# Tuning an antibody against a DUF2577 domain-containing protein

Target, a DUF2577 domain-containing protein from Bacillota: MKNGVETLAKMFKDRENATSDFVVFGKIIELPNLKIQFTSKIILTKDHIKSLIDLYKQDIDGRYVYKGREVAMIPYRGNNRYLVLGVTENG

Starting antibody Fv, its heavy chain (HC) and light chain (LC) each numbered sequentially: VH: QVQLVQSGAEVKKPGASVKVSCKASGYSFLFYTIVWVRQAPGQGLEWMGDLLPIIGETFYSENFKGRVTMTRDTSTSTVYMELSSLRSEDTAVYYCARLKMFLPKLDHWGQGTLVTVSS VL: DIQMTQSPSSLSASVGDRVTITCQASQDIDDYLSWYQQKPGKAPKLLIYYADRLGDGVPSRFSGSGSGQDYTLTISSLQPEDFATYYCLQLGSDPATFGQGTKLEIK

Backbone model:
């Protein structure tokens, strides 16, 4: 049996429409040593990530503006390659 | 309905190049990797490489590195595979297929393109 | 590269038989394994993904099982239309690799 996170993801995927089938979400938990938390147990590092946006953007005080933010990603090759599309808005 | 429609059969001489097209429709072309797979007569399936259309990033099998180039045209939703310096052992059916993530699978395949290399 | 070894290379079976085909990976592929059916002159068709998930429109007589390095495709009651060659594909590690194929002949 697959682990609980993967089982839950499959349950949600089975109910998704076609436009949701390719986008997943993660949270940037560390910078500049990039870590994106994809699940409670899976953390992606820079070797697994390409990005359309500059994830290392800093403000005038040198703080990483996207640290702690949720990113929308697509997995695109194998089980460990992801393209970050952008940072989501918290509503 | 997802469709991948490939260009027609080609006959080539050794040393030539061939460029096979794969036109996608019925889905969000930019966000799904297209994989190229070939099959020589009587043989199994061989992965050649893949391309992610939104950024044009490619990844090639070492067996074809230096001879294969994969490109796309986002305005026509088309991916191309070009194989150069053809040899008789490159005679095969060439398939494109859509890689659907989150749980990875090749869920839709083109009809195949026969490339024959003969002197 | 991950080597995928299918067994057997070919087999003959009767309509109604239970058939199993195995695929062994040279290292753990974390269930990122899919099964494809190919009939002569046609493109491959997805049967099973993520080791045990049935593809869309695939008859329920097909099932997948296994984990780690060892995976199995089962056809519970063989039908005449199941004459084909079957391939496994691992997508757990780059580069993606196919098994060599299993040819199933119906008596």
């Amino acid at each position: 049996m697959k682990n609980g996170v993967e089982t839950l993801a499959k349950m949600f995927k089975d109910r998704e429409n076609a436009t949701s089938d390719f986008v997943v979400f993660g949270k940037i938990i560390e910078l500049p040593n990039l870590k994106i938390q994809f699940t409670s147990k899976i953390i992606l590092t820079k070797d697994h990530i390409k990005s359309l946006i500059d994830l290392y953007k800093q403000d005038i005080d040198g703080r990483y503006v996207y640290k702690g933010r949720e990113v929308a990603m697509i997995p695109y090759r194998g089980n460990n390659r992801y393209l970050v599309l952008g940072v989501t808005e918290n509503g | 309905q997802v469709q991948l429609v490939q260009s027609g059969a080609e006959v080539k001489k050794p040393g030539a190049s061939v460029k096979v097209s794969c036109k996608a429709s019925g889905y969000s072309f930019l966000f799904y990797t297209i994989v190229w797979v070939r099959q020589a007569p009587g043989q199994g399936l061989e992965w050649m490489g893949d391309l992610l259309p939104i950024i044009g990033e490619t990844f090639y099998s070492e067996n074809f590195k230096g001879r294969v180039t994969m490109t796309r045209d986002t305005s026509t939703s088309t991916v191309y595979m070009e194989l150069s310096s053809l040899r008789s052992e490159d005679t095969a059916v060439y398939y494109c297929a859509r890689l659907k993530m989150f749980l990875p699978k090749l869920d839709h395949w083109g009809q195949g393109t026969l490339v024959t290399v003969s002197s | 590269d991950i080597q995928m070894t299918q067994s057997p290379s070919s087999l003959s079976a009767s309509v109604g038989d239970r058939v199993t085909i195995t695929c062994q990976a040279s290292q753990d592929i974390d269930d990122y394994l899919s099964w494809y059916q190919q009939k002569p002159g046609k493109a491959p068709k997805l049967l099973i993904y993520y080791a045990d998930r049935l593809g869309d429109g695939v008859p329920s007589r097909f099932s997948g099982s296994g984990s780690g390095q060892d995976y199995t495709l089962t056809i519970s009651s063989l039908q005449p239309e199941d004459f084909a060659t079957y391939y496994c594909l691992q997508l757990g590690s780059d580069p993606a690799t196919f098994g060599q194929g299993t040819k199933l002949e119906i008596k």

Every structure and every effect on binding described here is a computer prediction, not a measurement.

## Trial 1

The parent sequence, meaning the best design so far, packs HC Tyr32 against target Phe22 and HC Asp50 against target Arg77. Say we engineer in HC Y32W and D50E. Gain, loss, or no real change?

Prediction: A large loss, with no reliable pose. Both swaps keep similar chemistry but add size, so space may be tight at either site. The parent sequence stays.

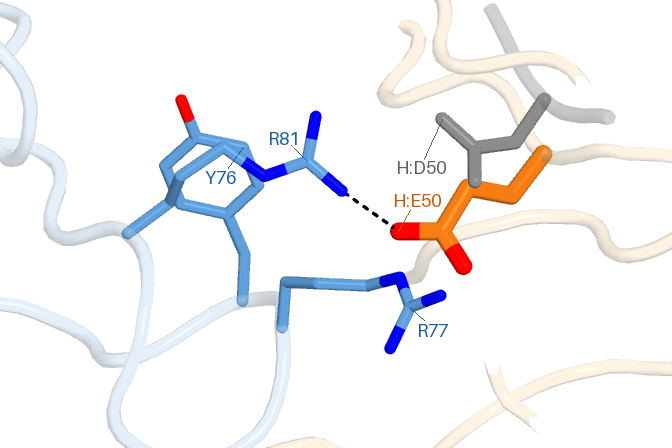
HC D50E with target Tyr76, Arg77 and Arg81, showing the old side chain in gray, the new in orange and target residues in blue. The close-ups each come from a single predicted structure, whose polar contacts are dashed; the description keeps to bonds found in a majority of the models.

## Trial 2

HC Ile54 grazes target Leu52, Leu83 and Leu85, while LC Gly92 brushes target Asn79. Do HC I54V and LC G92K reduce the antibody's hold?

Prediction: Yes, the hold is reduced, and the pose becomes uncertain. Valine may fall short of the leucine patch, or lysine may crowd a spot where glycine needs little room. Neither swap is kept.

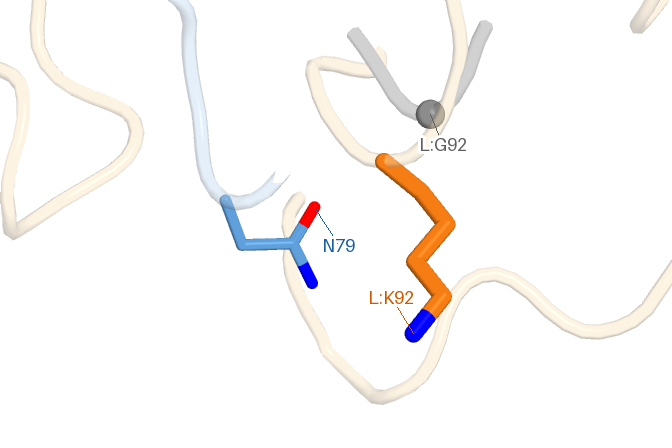
LC G92K with target Asn79.

## Trial 3

LC Ser93, in CDR-L3, has no lasting contact with the target. What does LC S93Y do to binding?

Prediction: It strengthens binding, and the variant becomes the parent sequence. Tyr93 only grazes target Asn79, but the pose shifts. HC Asp50 gains a salt bridge to target Arg77, HC Met101 packs against that arginine, and LC Gly92 forms a backbone-to-backbone hydrogen bond with target Asn79. HC Lys100 stops packing on target Asp21. The benefit probably comes indirectly, from reseating the antibody.

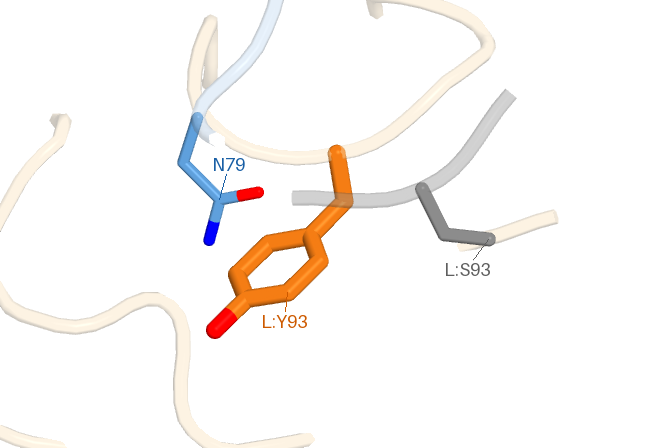
LC S93Y with target Asn79.

## Trial 4

HC Thr58, in CDR-H2, makes no steady contact with the target. Where does the HC T58I variant stand relative to the parent sequence?

Prediction: Far behind, without a dependable pose, so it is dropped. Direct contacts do not explain this. Losing the hydroxyl might disturb how the neighboring HC Glu57 and Phe59 are presented.

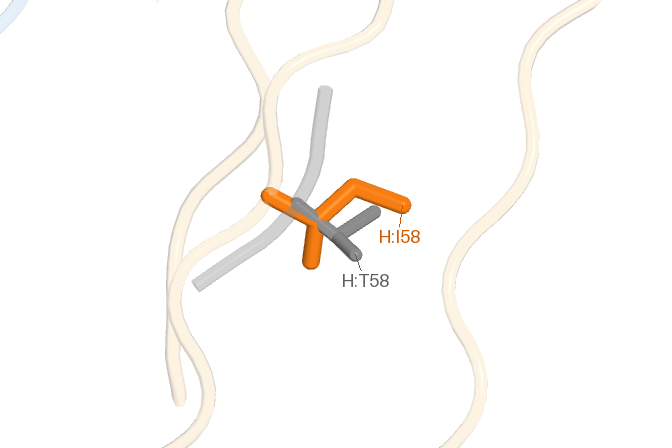
HC T58I laid onto the earlier pose, with no target residue close enough to draw.

## Trial 5

HC Thr33 hydrogen-bonds to the backbone of target Tyr76, and HC Ile54 rests against target Leu52. Do HC T33W and I54W weaken or strengthen binding?

Prediction: They weaken it greatly, and the antibody finds no convincing placement. Tryptophan lacks threonine's hydroxyl, and either bulky ring could hold the surfaces apart. Both swaps are discarded.

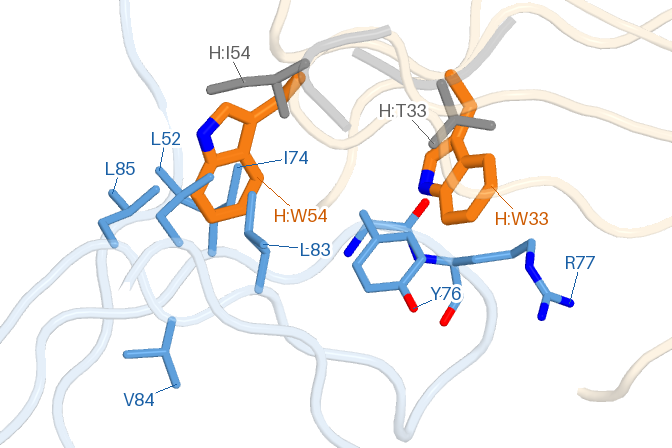
HC T33W and I54W laid onto the earlier pose, with target residues including Leu52, Tyr76 and Leu83.

## Trial 6

HC Phe102, in CDR-H3, now lies against target Leu8 and Phe12. LC Asp94 forms salt bridges with target Arg77 and Arg81. Suppose we introduce HC F102M and LC D94S. Gain, loss, or no real change?

Prediction: A gain, and both swaps enter the parent sequence. Met102 packs on target Phe22 and Val24, while Ser94 lies against target Arg77 and makes a backbone hydrogen bond with target Asn79. HC Glu57 trades its salt bridge to target Lys50 for one to Arg77 and hydrogen-bonds to target Tyr76. LC Tyr32 leaves target Asn79. Flexible methionine may fit better, and Glu57 may compensate for the lost acid, but neither swap can be credited alone.

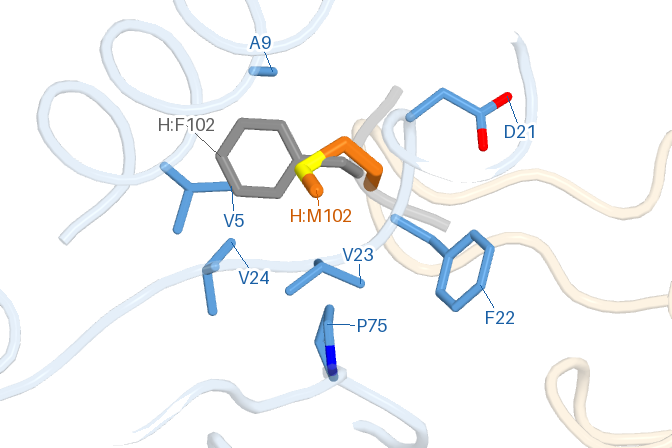
HC F102M with target residues including Asp21, Phe22, Val24 and Pro75.

## Trial 7

HC Ser28 has no regular target partner, whereas LC Ser94 contacts target Arg77 and Asn79. Do HC S28N and LC S94T loosen the hold?

Prediction: No, the hold is about the same, and the parent sequence stands. Asn28 finds no partner either. Thr94 keeps serine's contacts, adding packing on target Gly78 and further hydrogen bonding to Asn79, and HC Glu57 regains its salt bridge to target Lys50. Threonine seems tolerated, but extra contacts need not bring a gain.

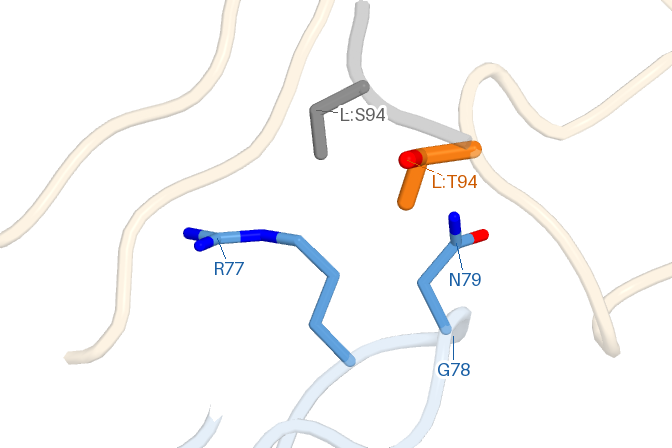
LC S94T with target Arg77, Gly78 and Asn79.

## Trial 8

HC Asp50, in CDR-H2, packs against target Arg77 and pairs with its positive charge. What does HC D50L do to binding?

Prediction: It weakens binding severely, leaving no trustworthy pose, and is not kept. Leucine is shaped much like aspartate but cannot form a salt bridge, which suggests that the charge matters.

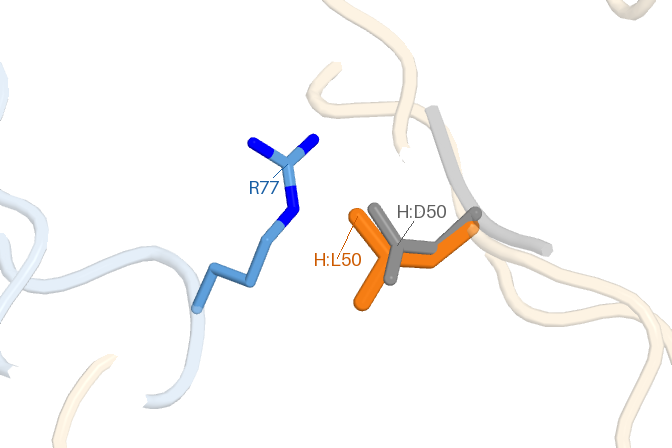
HC D50L laid onto the earlier pose, with target Arg77.

## Trial 9

HC D50Y puts an aromatic ring in place of the same aspartate, the salt-bridge partner of target Arg77. Where does this variant stand against the parent sequence?

Prediction: Far behind, again with an uncertain pose. Tyrosine can stack against arginine and form hydrogen bonds, but here it apparently cannot stand in for a compact acid. Asp50 stays.

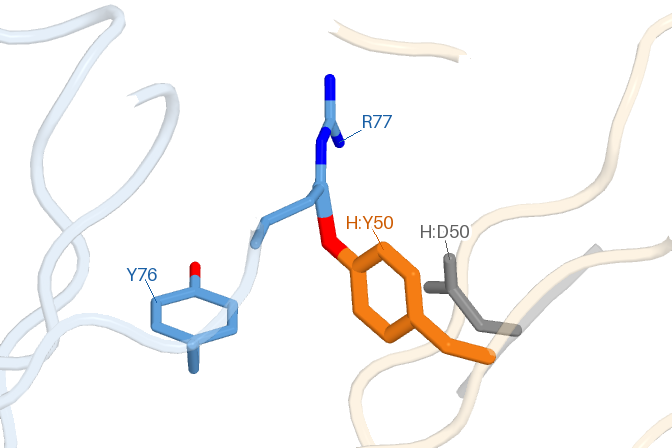
HC D50Y with target Tyr76 and Arg77.

## Trial 10

HC Asp50 pairs with target Arg77, and HC Leu99 lightly touches target Tyr76. Do HC D50E and L99V weaken or strengthen binding?

Prediction: They weaken it and are dropped. Glu50 still packs on Arg77 but hydrogen-bonds to its backbone instead of forming the salt bridge, and Val99 has no steady contact. The pose shifts, adding contacts such as HC Met102 with target Phe38. However, HC Thr33 loses its bond to target Tyr76, HC Tyr32 its bond to target Asp21, and HC Phe31 its packing on target Ile74. Glutamate may be too long, though valine could share the blame.

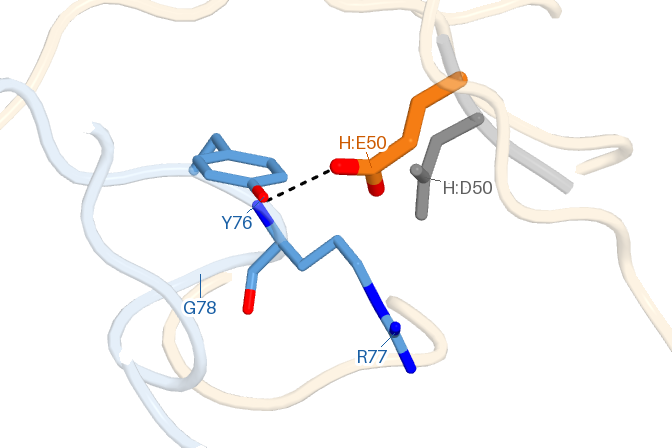
HC D50E with target Tyr76, Arg77 and Gly78.

## Trial 11

HC Ile55 packs on target Lys50 and Leu83. HC Glu57 touches target Lys50, hydrogen-bonds to Tyr76, and forms salt bridges with Arg77 and Arg81. Say we build in HC I55Y and E57F. Gain, loss, or no real change?

Prediction: A large loss, with no credible pose. Removing an acid from this basic patch is a likely cause, although tyrosine may also crowd position 55. The parent sequence is retained.

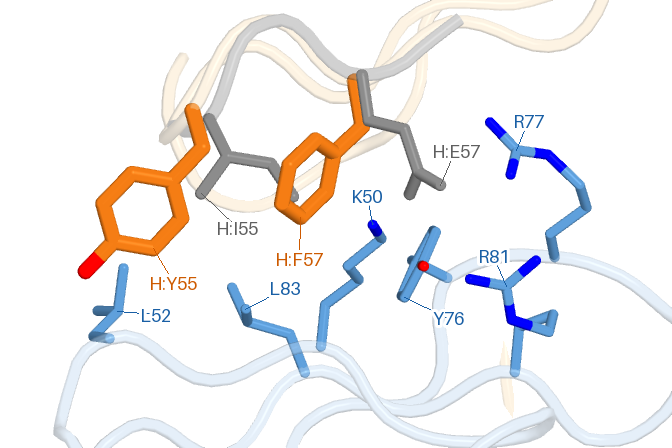
HC I55Y and E57F laid onto the earlier pose, with target residues including Lys50, Arg77, Arg81 and Leu83.

## Trial 12

HC Leu103 makes no lasting target contact, while LC Ser94 packs on target Arg77 and has a backbone hydrogen bond with Asn79. Do HC L103T and LC S94W reduce the hold?

Prediction: Yes, it is reduced, and neither swap survives. Thr103 remains without a partner. Trp94 covers target Arg77 and Gly78 but loses the Asn79 bond. In the shifted pose, HC Met101 trades target Tyr76 for Gly78, LC Tyr32 meets target Asn79, and HC Tyr32 loses its bond to target Asp21. The large ring may be displacing the antibody.

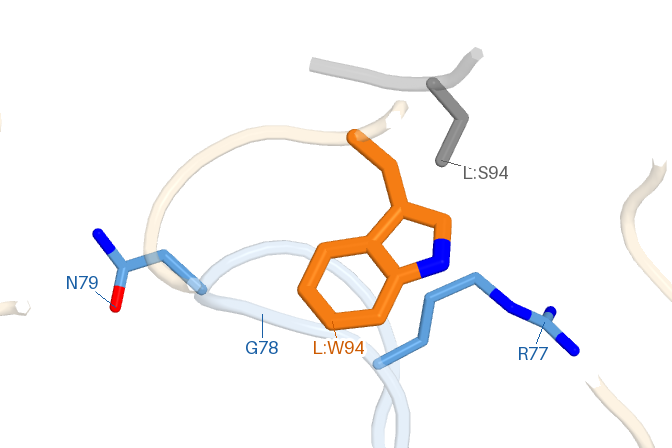
LC S94W with target Arg77, Gly78 and Asn79.

## Trial 13

HC Thr33 bonds to the backbone of target Tyr76, and HC Met101 lies along target Pro75, Tyr76 and Arg77. What do HC T33Y and M101F do to binding?

Prediction: They weaken it sharply, no clear pose emerges, and both are rejected. Tyrosine's hydroxyl probably sits too far out to replace threonine's, and rigid phenylalanine may follow the target strand less well than methionine.

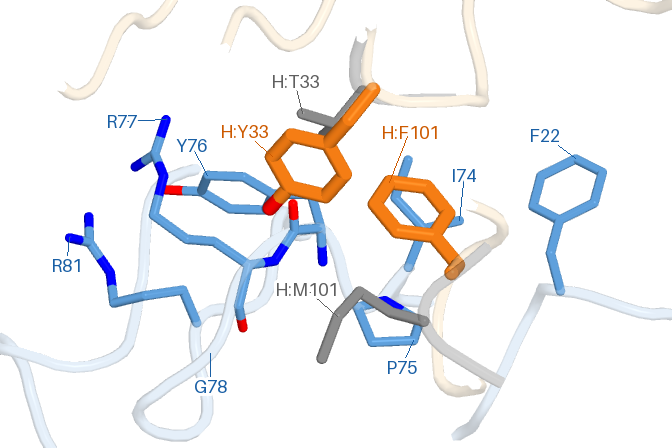
HC T33Y and M101F laid onto the earlier pose, with target residues including Pro75, Tyr76 and Arg77.

## Trial 14

HC Ser28 lacks a steady target contact, and HC Met102 rests on target Phe22 and Val24. Where does a variant with HC S28N and M102H stand relative to the parent sequence?

Prediction: Ahead, so it becomes the parent sequence. His102 packs on target Asp21, Phe22 and Pro75, while Asn28 has no partner. As the pose shifts, HC Glu57 recovers its salt bridge to target Lys50 and HC Met101 reaches target Gly78, though HC Tyr32 loses its bond to target Asp21. Histidine's small polar ring may suit this partly acidic, partly hydrophobic spot, but the swap is not tested alone.

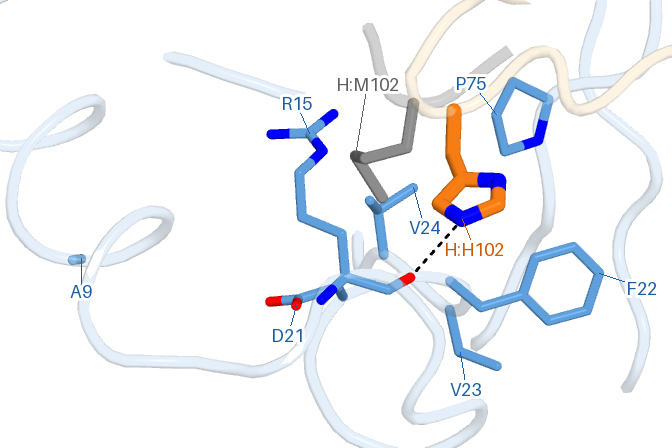
HC M102H with target residues including Asp21, Phe22, Val24 and Pro75.

## Trial 15

LC Asp31, in CDR-L1, has no consistent contact with the target. Does LC D31Y weaken or strengthen binding?

Prediction: Neither; binding holds roughly steady. The pose shifts, but Tyr31 finds no partner, so this position probably lies outside the interface. The swap is not carried forward.

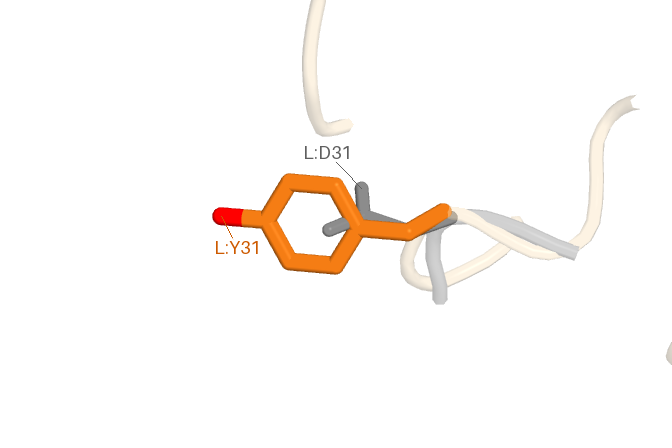
LC D31Y, with the old binder laid onto the new pose and no target residue close enough to draw.

## Trial 16

HC Asp50 holds its salt bridge to target Arg77, and HC Leu99 grazes target Tyr76. Suppose we make HC D50L and L99F. Gain, loss, or no real change?

Prediction: A large loss, with no reliable pose, so both are dropped. This resembles D50L alone in an earlier parent sequence. The missing salt bridge could explain it, leaving phenylalanine's own effect unknown.

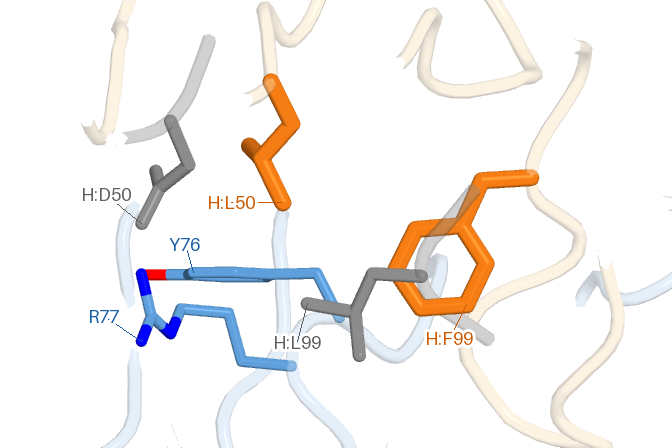
HC D50L and L99F with target Tyr76 and Arg77.

## Trial 17

HC Leu99 just reaches target Tyr76, while LC Asp56, in CDR-L2, has no steady target contact. Do HC L99R and LC D56Q loosen the hold?

Prediction: Yes, greatly, and the parent sequence stays. Arg99 brushes target Arg77 and Gly78, while Gln56 has no partner. The pose shifts, bringing HC Met101 onto target Ile74 and Leu83. HC Phe31, Tyr32 and Thr33 lose their contacts with target Leu85, Phe22 and Tyr76, respectively. Repulsion between the arginines is a plausible cause.

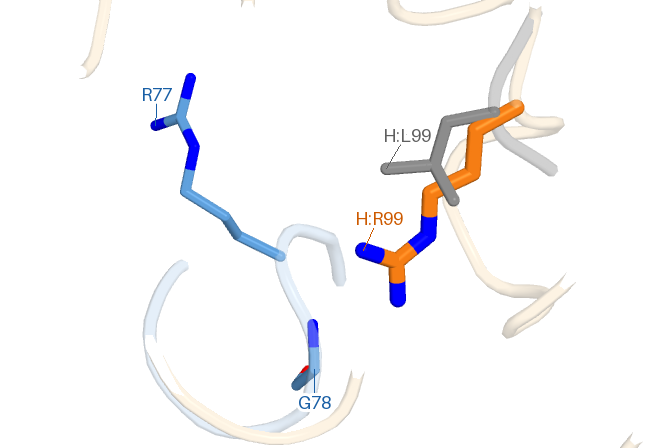
HC L99R with target Arg77 and Gly78, the old binder laid onto the new pose.

## What this target wants from a binder

The best design comes from trial 14 and carries HC S28N and F102H with LC S93Y and D94S. It is predicted to bind far better than the start, with a confidently modelled interface.

Final sequence: VH: QVQLVQSGAEVKKPGASVKVSCKASGYNFLFYTIVWVRQAPGQGLEWMGDLLPIIGETFYSENFKGRVTMTRDTSTSTVYMELSSLRSEDTAVYYCARLKMHLPKLDHWGQGTLVTVSS VL: DIQMTQSPSSLSASVGDRVTITCQASQDIDDYLSWYQQKPGKAPKLLIYYADRLGDGVPSRFSGSGSGQDYTLTISSLQPEDFATYYCLQLGYSPATFGQGTKLEIK

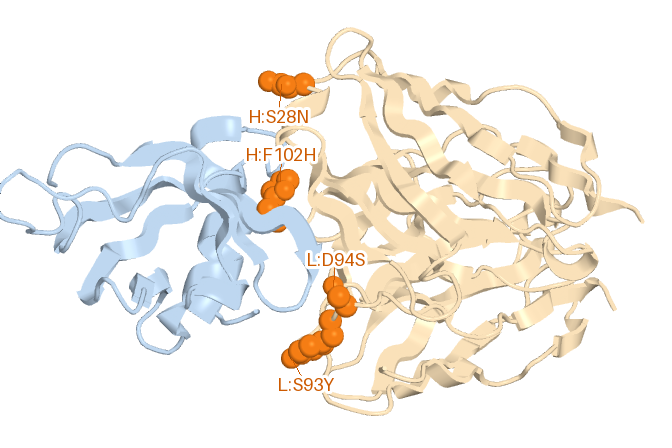
The final complex, with the target pale blue, the binder pale orange and side chains that differ from the start as orange spheres.

The predictions favor acids facing the target's basic patch: a short aspartate at HC 50 for target Arg77, and HC Glu57 for target Lys50, Arg77 and Arg81. Along the target strand from Pro75 to Gly78, they favor small HC Thr33 for its hydrogen bond and flexible HC Met101 for packing.

Hydrophobic HC Phe31, Tyr32, Leu52, Ile54 and Ile55 cover target Phe22, Ile74, Tyr76 and the nearby leucines in the model, while HC Phe59 flanks target Arg77. Histidine is the favored residue tried at HC 102, beside target Asp21 and Phe22. Near target Asn79, the predictions favor LC Gly92, Tyr93 and a small hydroxyl-bearing residue at 94.

The clearest changes to avoid are replacing HC Asp50 with leucine or tyrosine, and HC Thr58 with isoleucine. Paired swaps also suggest, less firmly, avoiding positive charge near target Arg77 and larger aromatic rings at HC 32, 33, 54, 55, 57 and 101 or LC 94.